# Mutating a nanobody against an archaeal Roadblock/LAMTOR2 protein

The target was a Roadblock/LAMTOR2 domain-containing protein from a Euryarchaeota archaeon.

Target sequence: MMTTESMKIESVFDRIFDRAMRSQPQIQDILLGSDQGLVVAFKSTVKGKEARLAALAPVLADAGETLFGEVGLSPLGEILLLGNDGTMYLARLKSAPVFLLIAAKGQVNVGLLRMLASEIEAEASDVLRTLLR

Starting nanobody, numbered sequentially rather than by an antibody scheme: QVQLQESGGGLVQAGGSLRLSCAASGRTSNIPRMGWYRQAPGKERELVATINIFGQINYADSVRGRFTIARDNAKNTVYLQMNSLNPEDTAVYYCNAGRADLDLGETYDYWGQGTQVTVSS

The two are predicted to dock like this:
């Protein structure tokens, strides 16, 4: 009997992100980037930008932490970028040293983005824990 | 199912430098961790350095500041830059990879055959 190969890292995250994107068609990009700026996982309707996004996520988070610290607040929980034609959500996950970035076209409810982020982390937590060993 | 091939070992004078390389082949998907261990004659194998896919790096205290580990995920290759070598660094250096089975939630270790590093006084 041929040995079945274990699921690939890329396929696991592709499935998780695909479900989120299908449930919310406004979502354009989902990225898990390490706190060192490395791409862990990425799915997008547009190709070729994941490395730049992964590099920028910790820079933005560090700037946010600095702003919080200047006014005596800590820790930073999440960052929301509200633009004229889109919304971006960035948060550090609790289960691994990674950021989750979600970019959506148009106006999107913040509560929805938080719920999706929570669901993505819940679905990914066992895999992320295994990858940290 | 993962084969590891080290290269770059050899003889070097104290104070010198060497760069070790290790390429992984076979089932190279799902390798979240790679690293280097070493074993001197009559001693147990010991950790030198590890790096994971998140960019987290650990060094043994004895090499911190002198050795640098780096990883090329596209080539499934890990490198160890060894500077300021001294005779106590003489050992066989082994490449290690941790391969994850995501269905079982387990990680399994694979080892290379080793490459000799000899530092003369």
């Amino acid at each position: 009997m041929m040995t079945t190969e274990s699921m690939k890292i890329e396929s696991v995250f592709d499935r998780i992100f695909d479900r989120a994107m299908r449930s919310q068609p406004q979502i354009q990009d989902i990225l898990l980037g390490s706190d060192q700026g490395l791409v862990v996982a990425f799915k997008s309707t547009v190709k070729g930008k994941e490395a730049r996004l992964a590099a920028l996520a910790p820079v933005l988070a560090d700037a946010g932490e600095t702003l919080f610290g200047e006014v005596g607040l800590s820790p930073l929980g999440e960052i929301l970028l509200l633009g004229n034609d889109g919304t971006m959500y960035l948060a550090r996950l609790k289960s691994a040293p990674v950021f989750l970035l979600i970019a959506a076209k148009g106006q999107v409810n913040v509560g929805l983005l938080r719920m999706l982020a929570s669901e993505i982390e819940a679905e990914a937590s066992d895999v992320l824990r295994t990858l940290l060993r | 199912q993962v084969q590891l091939q080290e290269s770059g070992g050899g003889l070097v004078q104290a104070g010198g430098s060497l760069r070790l390389s290790c390429a992984a082949s076979g089932r190279t998907s799902n390798i979240p961790r790679m690293g280097w261990y070493r074993q001197a004659p009559g001693k147990e194998r010991e950790l030198v350095a590890t790096i994971n896919i998140f960019g987290q790096i650990n060094y043994a205290d004895s090499v911190r500041g002198r050795f640098t580990i780096a990883r090329d995920n596209a080539k499934n290759t890990v490198y160890l830059q060894m500077n300021s070598l001294n005779p106590e660094d003489t050992a066989v250096y082994y490449c290690n990879a941790g391969r994850a089975d995501l269905d079982l939630g387990e990680t399994y270790d694979y080892w290379g055959q080793g490459t000799q590093v000899t530092v003369s006084s």

Every structure and every change in binding described here was predicted by computer, and none was measured experimentally.

## Variant 1: Asp103→Glu

Asp103, in the nanobody's CDR3, rested against target Met7. Lengthening it to glutamate was expected to make little difference, and the starting design remained the incumbent, the best design so far. Glu103 lay against the same methionine, which suggested that the site had room for an extra methylene but no use for it.

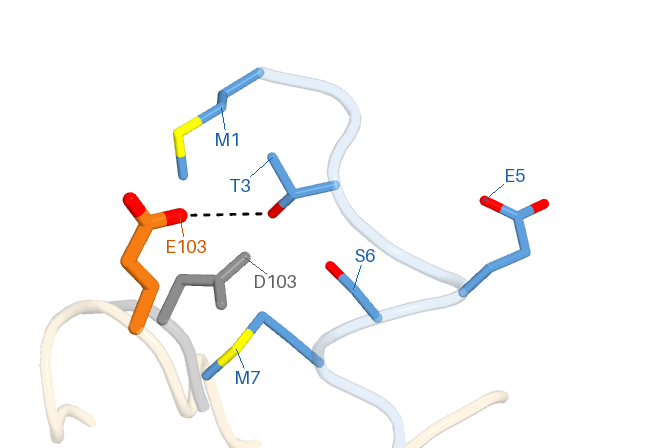
Asp103→Glu, with the old side chain in gray, the new one in orange and target residues, including Glu5, Ser6 and Met7, in blue. In every panel, a dashed line is a polar contact in that particular model; some don't hold up in repeat predictions, and the text doesn't count them.

## Variant 2: Leu102→Thr

The side chain of CDR3 Leu102 sat among target Ile9, Val127 and Thr130, while its backbone hydrogen-bonded to target Ser6. Threonine here was expected to hurt badly and was not kept. The variant could not be placed reliably on the target, so no new contacts could be read. A shorter, more polar side chain probably could not fill this largely hydrophobic site.

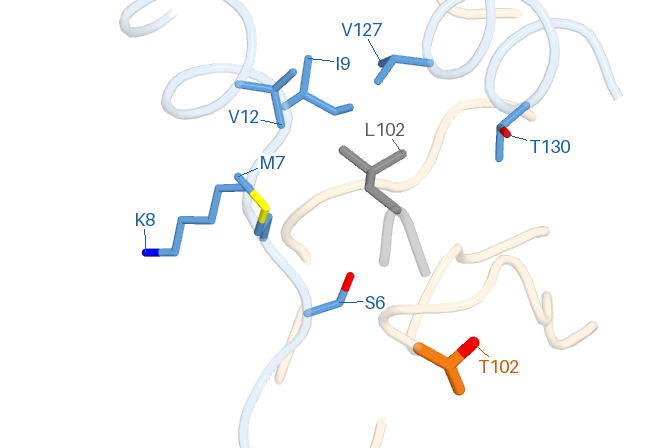
Leu102→Thr laid onto the incumbent's pose, with target Ser6, Ile9, Val12, Val127 and Thr130.

## Variant 3: Asn30→Pro

In CDR1, Asn30 hydrogen-bonded to the backbone of target Met7 and Ile9 and leaned on target Lys8 and Ile9. The mutation to proline was expected to hurt severely, and the incumbent stood.

The nanobody shifted, leaving Pro30 only grazing target Val39 and Val40. New contacts appeared, including binder Arg71 against target Leu38, but binder Leu102 left target Val127 and binder Arg33 lost its hydrogen bond to the backbone of target Arg133. Proline cannot reproduce asparagine's hydrogen bonds and also restricts the backbone, and either effect could have unseated the loop.

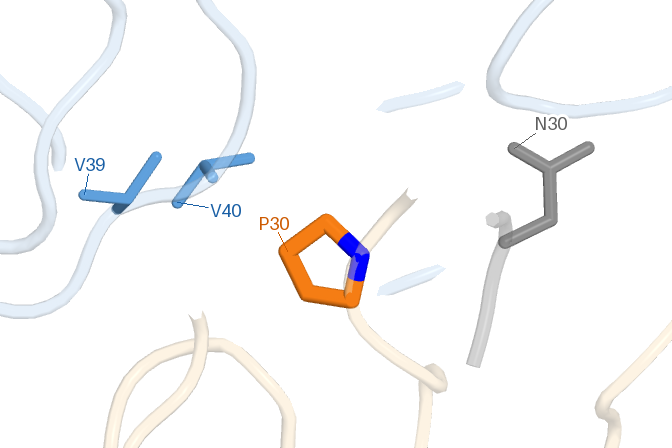
Asn30→Pro, with the old binder laid onto the new pose beside target Val39 and Val40.

## Variant 4: Pro32→Ser

Pro32 of CDR1 touched target Leu131. Replacing it with serine was expected to help, and this variant became the incumbent. Ser32 touched the same leucine, so the contacts did not explain the gain. Removing the proline ring may have let the loop settle more comfortably.

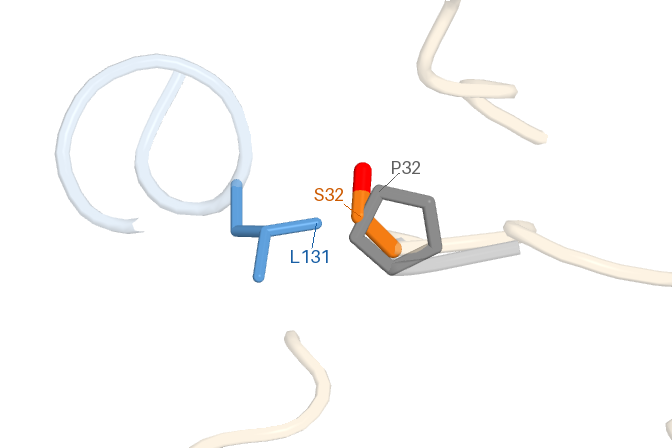
Pro32→Ser beside target Leu131.

## Variant 5: Gly105→Leu

Gly105 in CDR3 met the target only through a backbone hydrogen bond to Arg133. Leucine at this position was expected to help, and it joined Ser32 in the incumbent.

Leu105 preserved the backbone bond and laid its side chain against Asp126 and Val127 on a target helix. Binder Leu102 gained contact with target Val12 and Leu131 while leaving Met7, and binder Asp103 formed a hydrogen bond to that methionine's backbone. The salt bridge from binder Glu106 to target Arg133 was lost, but the broader nonpolar contact apparently outweighed it.

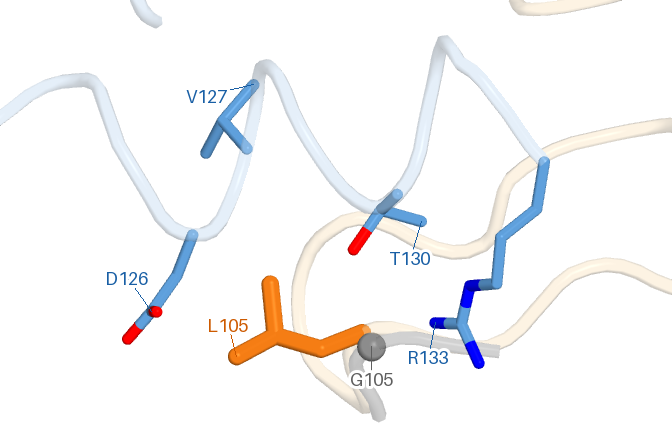
Gly105→Leu with target Asp126, Val127, Thr130 and Arg133.

## Variant 6: Asp103→Glu

In the new incumbent, binder Asp103 touched target Met7, hydrogen-bonded to its backbone, and used its own backbone to bond to target Ser6. Glutamate was expected neither to help nor to hurt, so aspartate stayed. Glu103 retained only the contact with Met7, and binder Asp101 and Leu102 also lost their hydrogen bonds to target Ser6. The contacts did not reveal why these losses cost so little.

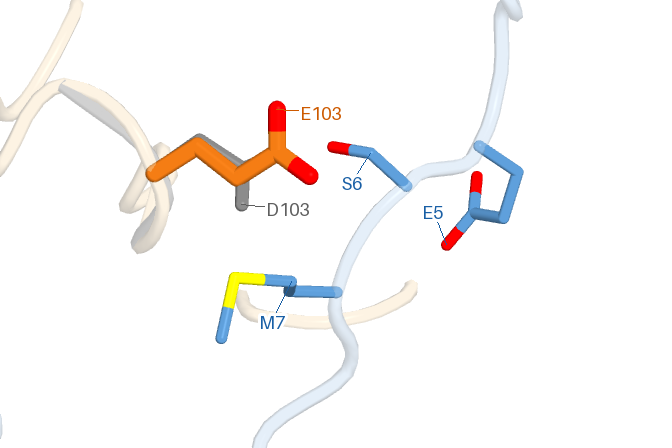
Asp103→Glu near target Glu5, Ser6 and Met7.

## Variant 7: Ser29→Gly + Gly55→Ala

Ser29 in CDR1 lay against target Lys8, and Gly55 in CDR2 just brushed target Gln36 and Leu38. Together, the two mutations were expected to hurt, and both were dropped.

Gly29 had no lasting contact, whereas Ala55 reached target Gln36. Binder Arg33 gained contact with target Arg133, but binder Phe54 lost its backbone hydrogen bond to target Ser34. Either a looser CDR1 or a methyl group that displaced CDR2 could have been responsible, as neither mutation was tried alone.

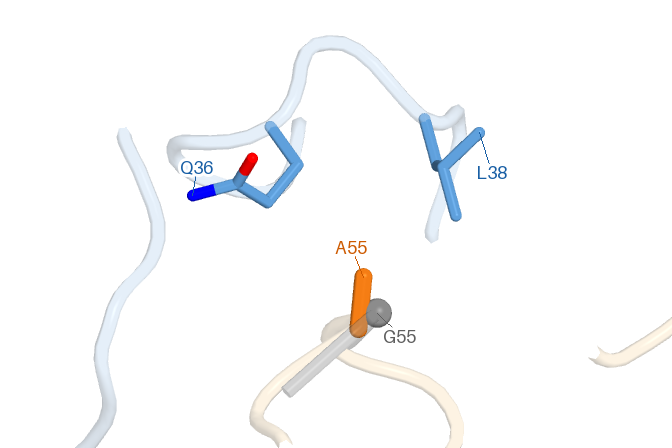
Gly55→Ala beside target Gln36 and Leu38.

## Variant 8: Leu105→Arg

Binder Leu105, which covered target Asp126 and Val127 and bonded through its backbone to target Arg133, was changed to arginine. This was expected to hurt, and leucine was retained.

Arg105 kept the backbone bond and formed a salt bridge with Asp126, but it no longer touched Val127. A salt bridge must repay the cost of stripping water from two charges, and this one seemed to be worth less than the hydrophobic contact it replaced.

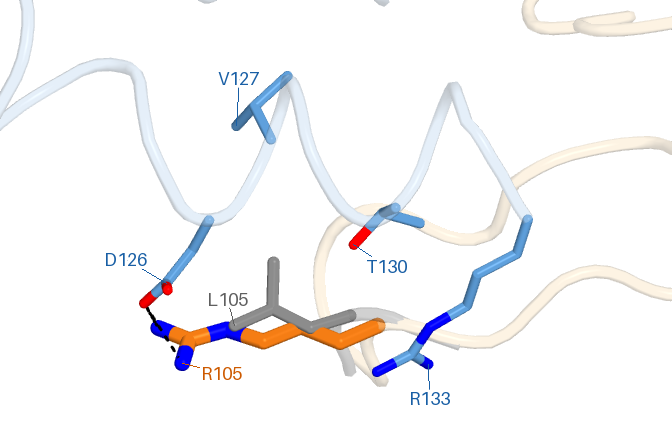
Leu105→Arg with target Asp126, Val127, Thr130 and Arg133.

## Variant 9: Phe54→Tyr

Phe54 of CDR2 occupied a hydrophobic pocket lined by target Val40, Ala96, Pro97, Val98, Leu128, Leu131 and Leu132, with its backbone bonded to target Ser34. Adding a hydroxyl to the ring was expected to hurt greatly, leaving the incumbent unchanged.

Tyr54 kept all those contacts and added a hydrogen bond to the backbone of target Leu128. In CDR3, however, Asp101 and Leu102 lost their bonds to target Ser6, and Leu102 withdrew from target Val12. The hydroxyl may have been costly to bury, or may have tilted the nanobody enough to disturb CDR3.

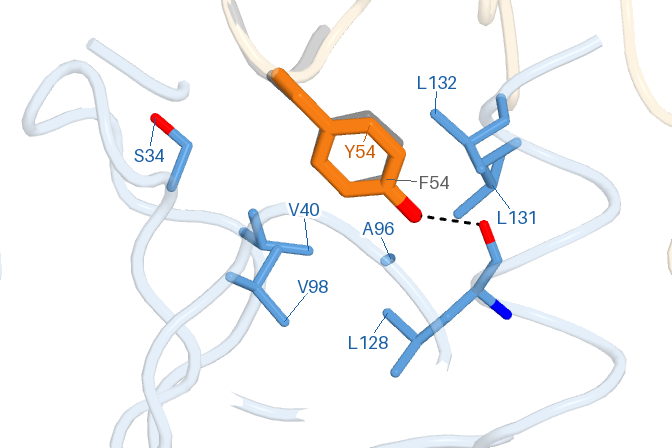
Phe54→Tyr among target Ser34, Val40, Ala96, Val98, Leu128, Leu131 and Leu132.

## Variant 10: Ile53→Met

The neighboring CDR2 residue, Ile53, rested on target Leu131. With methionine in its place, binding was expected to stay about the same, and the mutation was not adopted. Met53 reached target Ile9 as well as Leu131, binder Phe54 traded contact with target Ala96 for Ser34, and binder Arg99 formed a salt bridge with target Glu5. Either hydrophobic side chain seemed adequate, with methionine's reach perhaps offset by its flexibility.

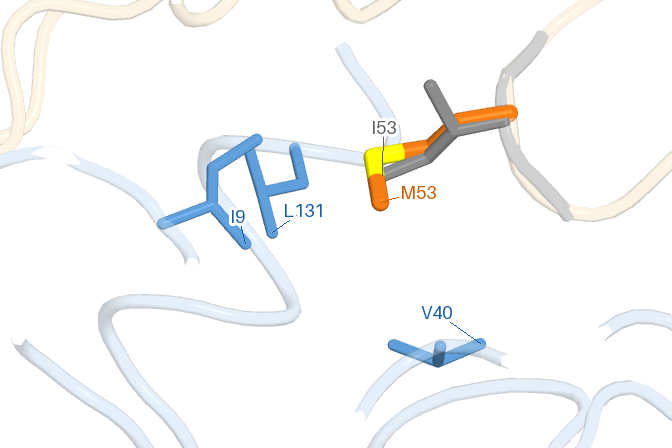
Ile53→Met with target Ile9, Val40 and Leu131.

## Variant 11: Leu102→Ser

By now binder Leu102 was nestled among target Ile9, Val12, Val127, Thr130 and Leu131, with its backbone bonded to target Ser6. Serine was expected to hurt heavily and was discarded.

Ser102 hydrogen-bonded to the backbone of target Met7 but gave up all of leucine's contacts, and the flanking binder residues Asp101 and Asp103 lost hydrogen bonds too. Taken with the threonine result, this pointed to a need for nonpolar bulk between the target's helices.

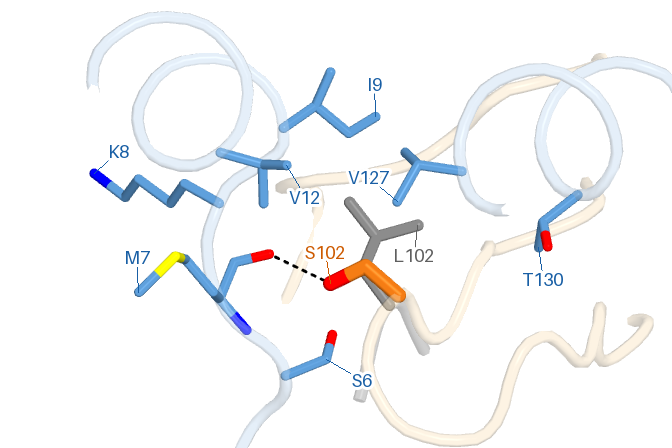
Leu102→Ser with target Ser6, Met7, Ile9, Val12, Val127 and Thr130.

## Variant 12: Asn30→Gly

Binder Asn30 still held the backbone of target Met7 and Ile9 and lay against Lys8 and Ile9. Removing its side chain was expected to hurt, so asparagine stayed.

Gly30 made only a glancing contact with target Ile9, and binder Asp101, Leu102 and Asp103 lost hydrogen bonds to target Ser6 and Met7. Asn30 may therefore have steadied the target's N-terminal loop where CDR3 could also grip it, a role that neither glycine nor proline could fill.

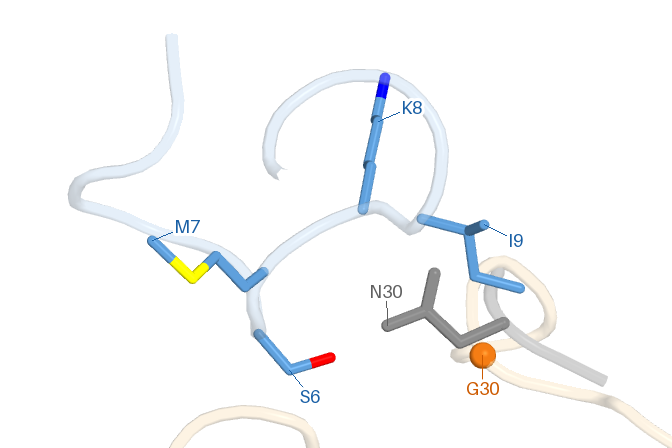
Asn30→Gly beside target Ser6, Met7, Lys8 and Ile9.

## Variant 13: Leu105→Thr

Threonine replaced binder Leu105, whose side chain lay across target Asp126 and Val127. The change was expected to hurt a great deal and was not carried forward.

Thr105 kept only the backbone bond to target Arg133. Binder Ile53 and Leu102 both lost target Leu131, and Leu102 also lost target Val12. Like glycine and arginine, threonine failed to engage Val127, suggesting that this position needed both length and a nonpolar tip.

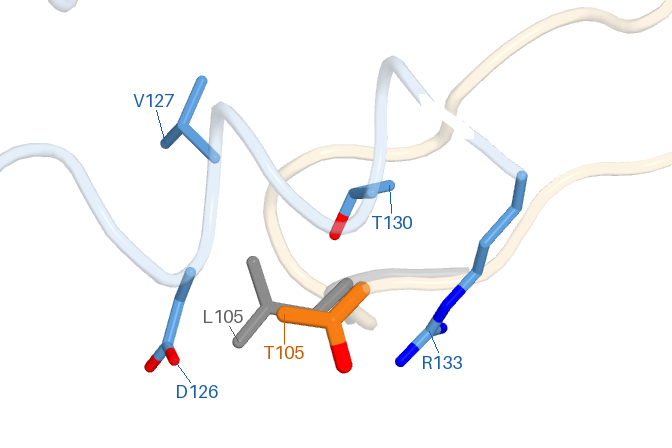
Leu105→Thr with target Asp126, Val127, Thr130 and Arg133.

## Variant 14: Asn30→Gly + Glu106→Arg

This variant removed the bonds from binder Asn30 to target Met7 and Ile9 and reversed the charge of CDR3 Glu106, which only skimmed target Thr130 and Arg133. The pair was expected to hurt severely, and the incumbent held.

Gly30 scarcely reached target Ile9, Arg106 remained as peripheral as the glutamate had been, and binder Asp103 lost its bond to the backbone of target Met7. Since Asn30→Gly alone had cost less, Arg106 probably added to the damage, perhaps by placing a positive charge near target Arg133.

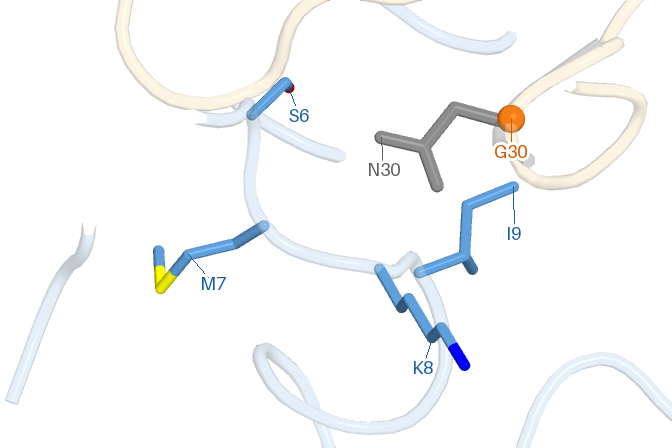
Asn30→Gly in the double variant, with target Ser6, Met7, Lys8 and Ile9.

## Variant 15: Gly98→Arg + Arg99→Ser

Neither Gly98 nor Arg99, at the start of CDR3, had a persistent target contact in the incumbent. Changing them to arginine and serine was expected to help, and both mutations entered the incumbent.

Arg98 lay against target Arg133 and hydrogen-bonded to its backbone, while Ser99 made no stable contact. Binder Arg33 and Thr107 gave up their bonds to the backbone of target Arg133 and Thr130, respectively. The new contact was a plausible source of the gain, but no variant separated the two mutations.

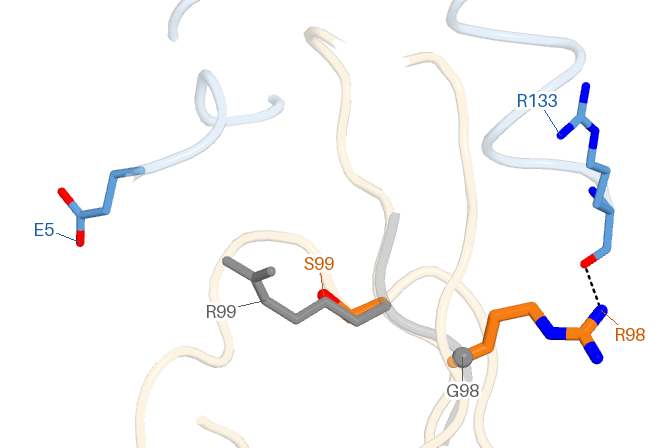
Gly98→Arg + Arg99→Ser with target Glu5 and Arg133.

## Variant 16: Phe54→Gln

Binder Phe54, still seated in the pocket around target Val40, Val98 and Leu128, was changed to glutamine. The mutation was expected to hurt badly and was set aside. No dependable arrangement of the complex emerged. As with tyrosine, a polar group probably suited the pocket poorly, and here the aromatic ring was gone as well.

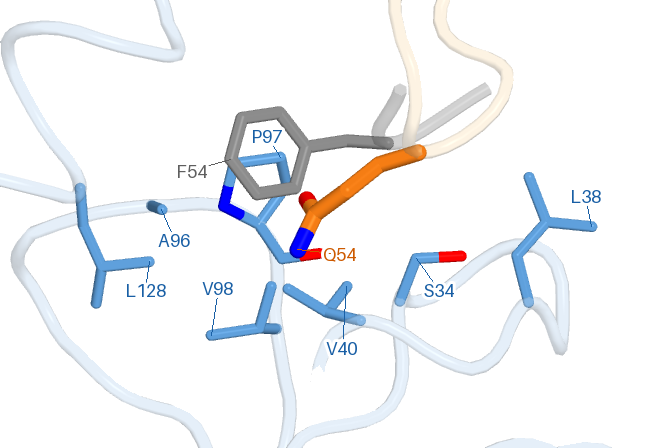
Phe54→Gln laid onto the incumbent's pose, with target Ser34, Leu38, Val40, Ala96, Pro97, Val98 and Leu128.

## Variant 17: Asp101→Ile + Glu106→Pro

In CDR3, Asp101 touched and hydrogen-bonded to target Ser6, and Glu106 lay at the fringe of target Thr130 and Arg133. Isoleucine and proline together were expected to hurt greatly, and neither was kept. The docking was too uncertain for contacts to be read. Losing the Ser6 bond, constraining the loop with proline, or both could have accounted for the result.

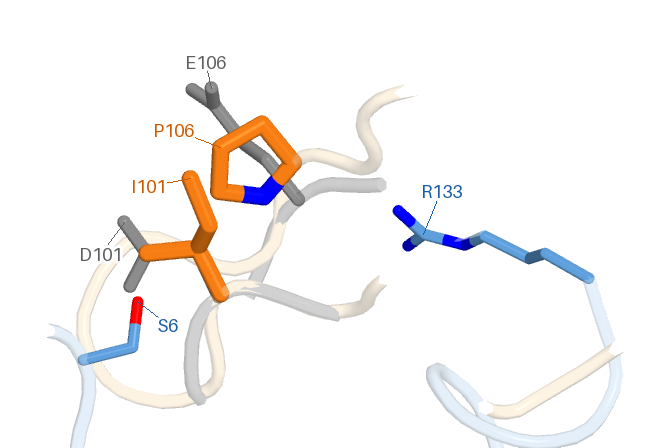
Asp101→Ile + Glu106→Pro with target Ser6 and Arg133.

## The final design

The best design was variant 15, carrying Pro32→Ser + Gly98→Arg + Arg99→Ser + Gly105→Leu. Relative to the starting nanobody, these mutations together were expected to help greatly, and the interface was predicted with confidence.

Final sequence: QVQLQESGGGLVQAGGSLRLSCAASGRTSNISRMGWYRQAPGKERELVATINIFGQINYADSVRGRFTIARDNAKNTVYLQMNSLNPEDTAVYYCNARSADLDLLETYDYWGQGTQVTVSS

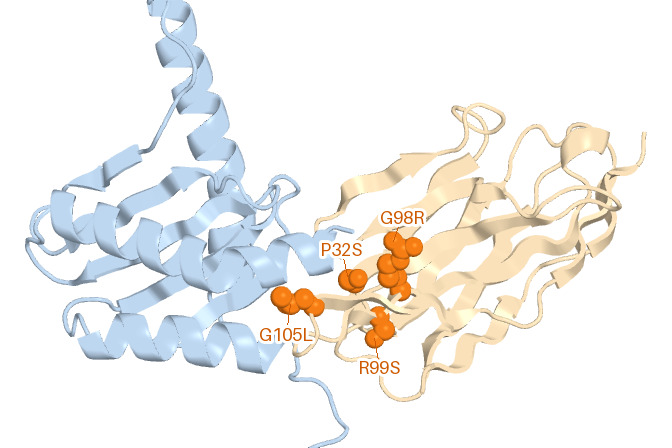
The whole final complex, with the target in pale blue, the binder in pale orange and the side chains that differ from the start as orange spheres.

## What this target wanted from a binder

The predictions favored hydrophobic side chains at the center of the interface: phenylalanine at binder position 54 for the pocket around target Val40, Val98 and Leu128, leucine at 102 between target Ile9, Val12, Val127 and Leu131, and leucine at 105 against target Asp126 and Val127. Around these, they favored hydrogen bonds to the target's backbone, particularly from binder Asn30 to Met7 and Ile9. In the binder, serine was preferred to proline at 32, and Arg98 with Ser99 was favored as a pair. Position 53 accepted isoleucine or methionine, and 103 accepted either acidic residue.

The predictions disfavored polar replacements at binder positions 54, 102 and 105, even those that made a new hydrogen bond or salt bridge. They also argued against glycine or proline at 30, probably against arginine at 106, and against the pairs Ser29→Gly + Gly55→Ala and Asp101→Ile + Glu106→Pro.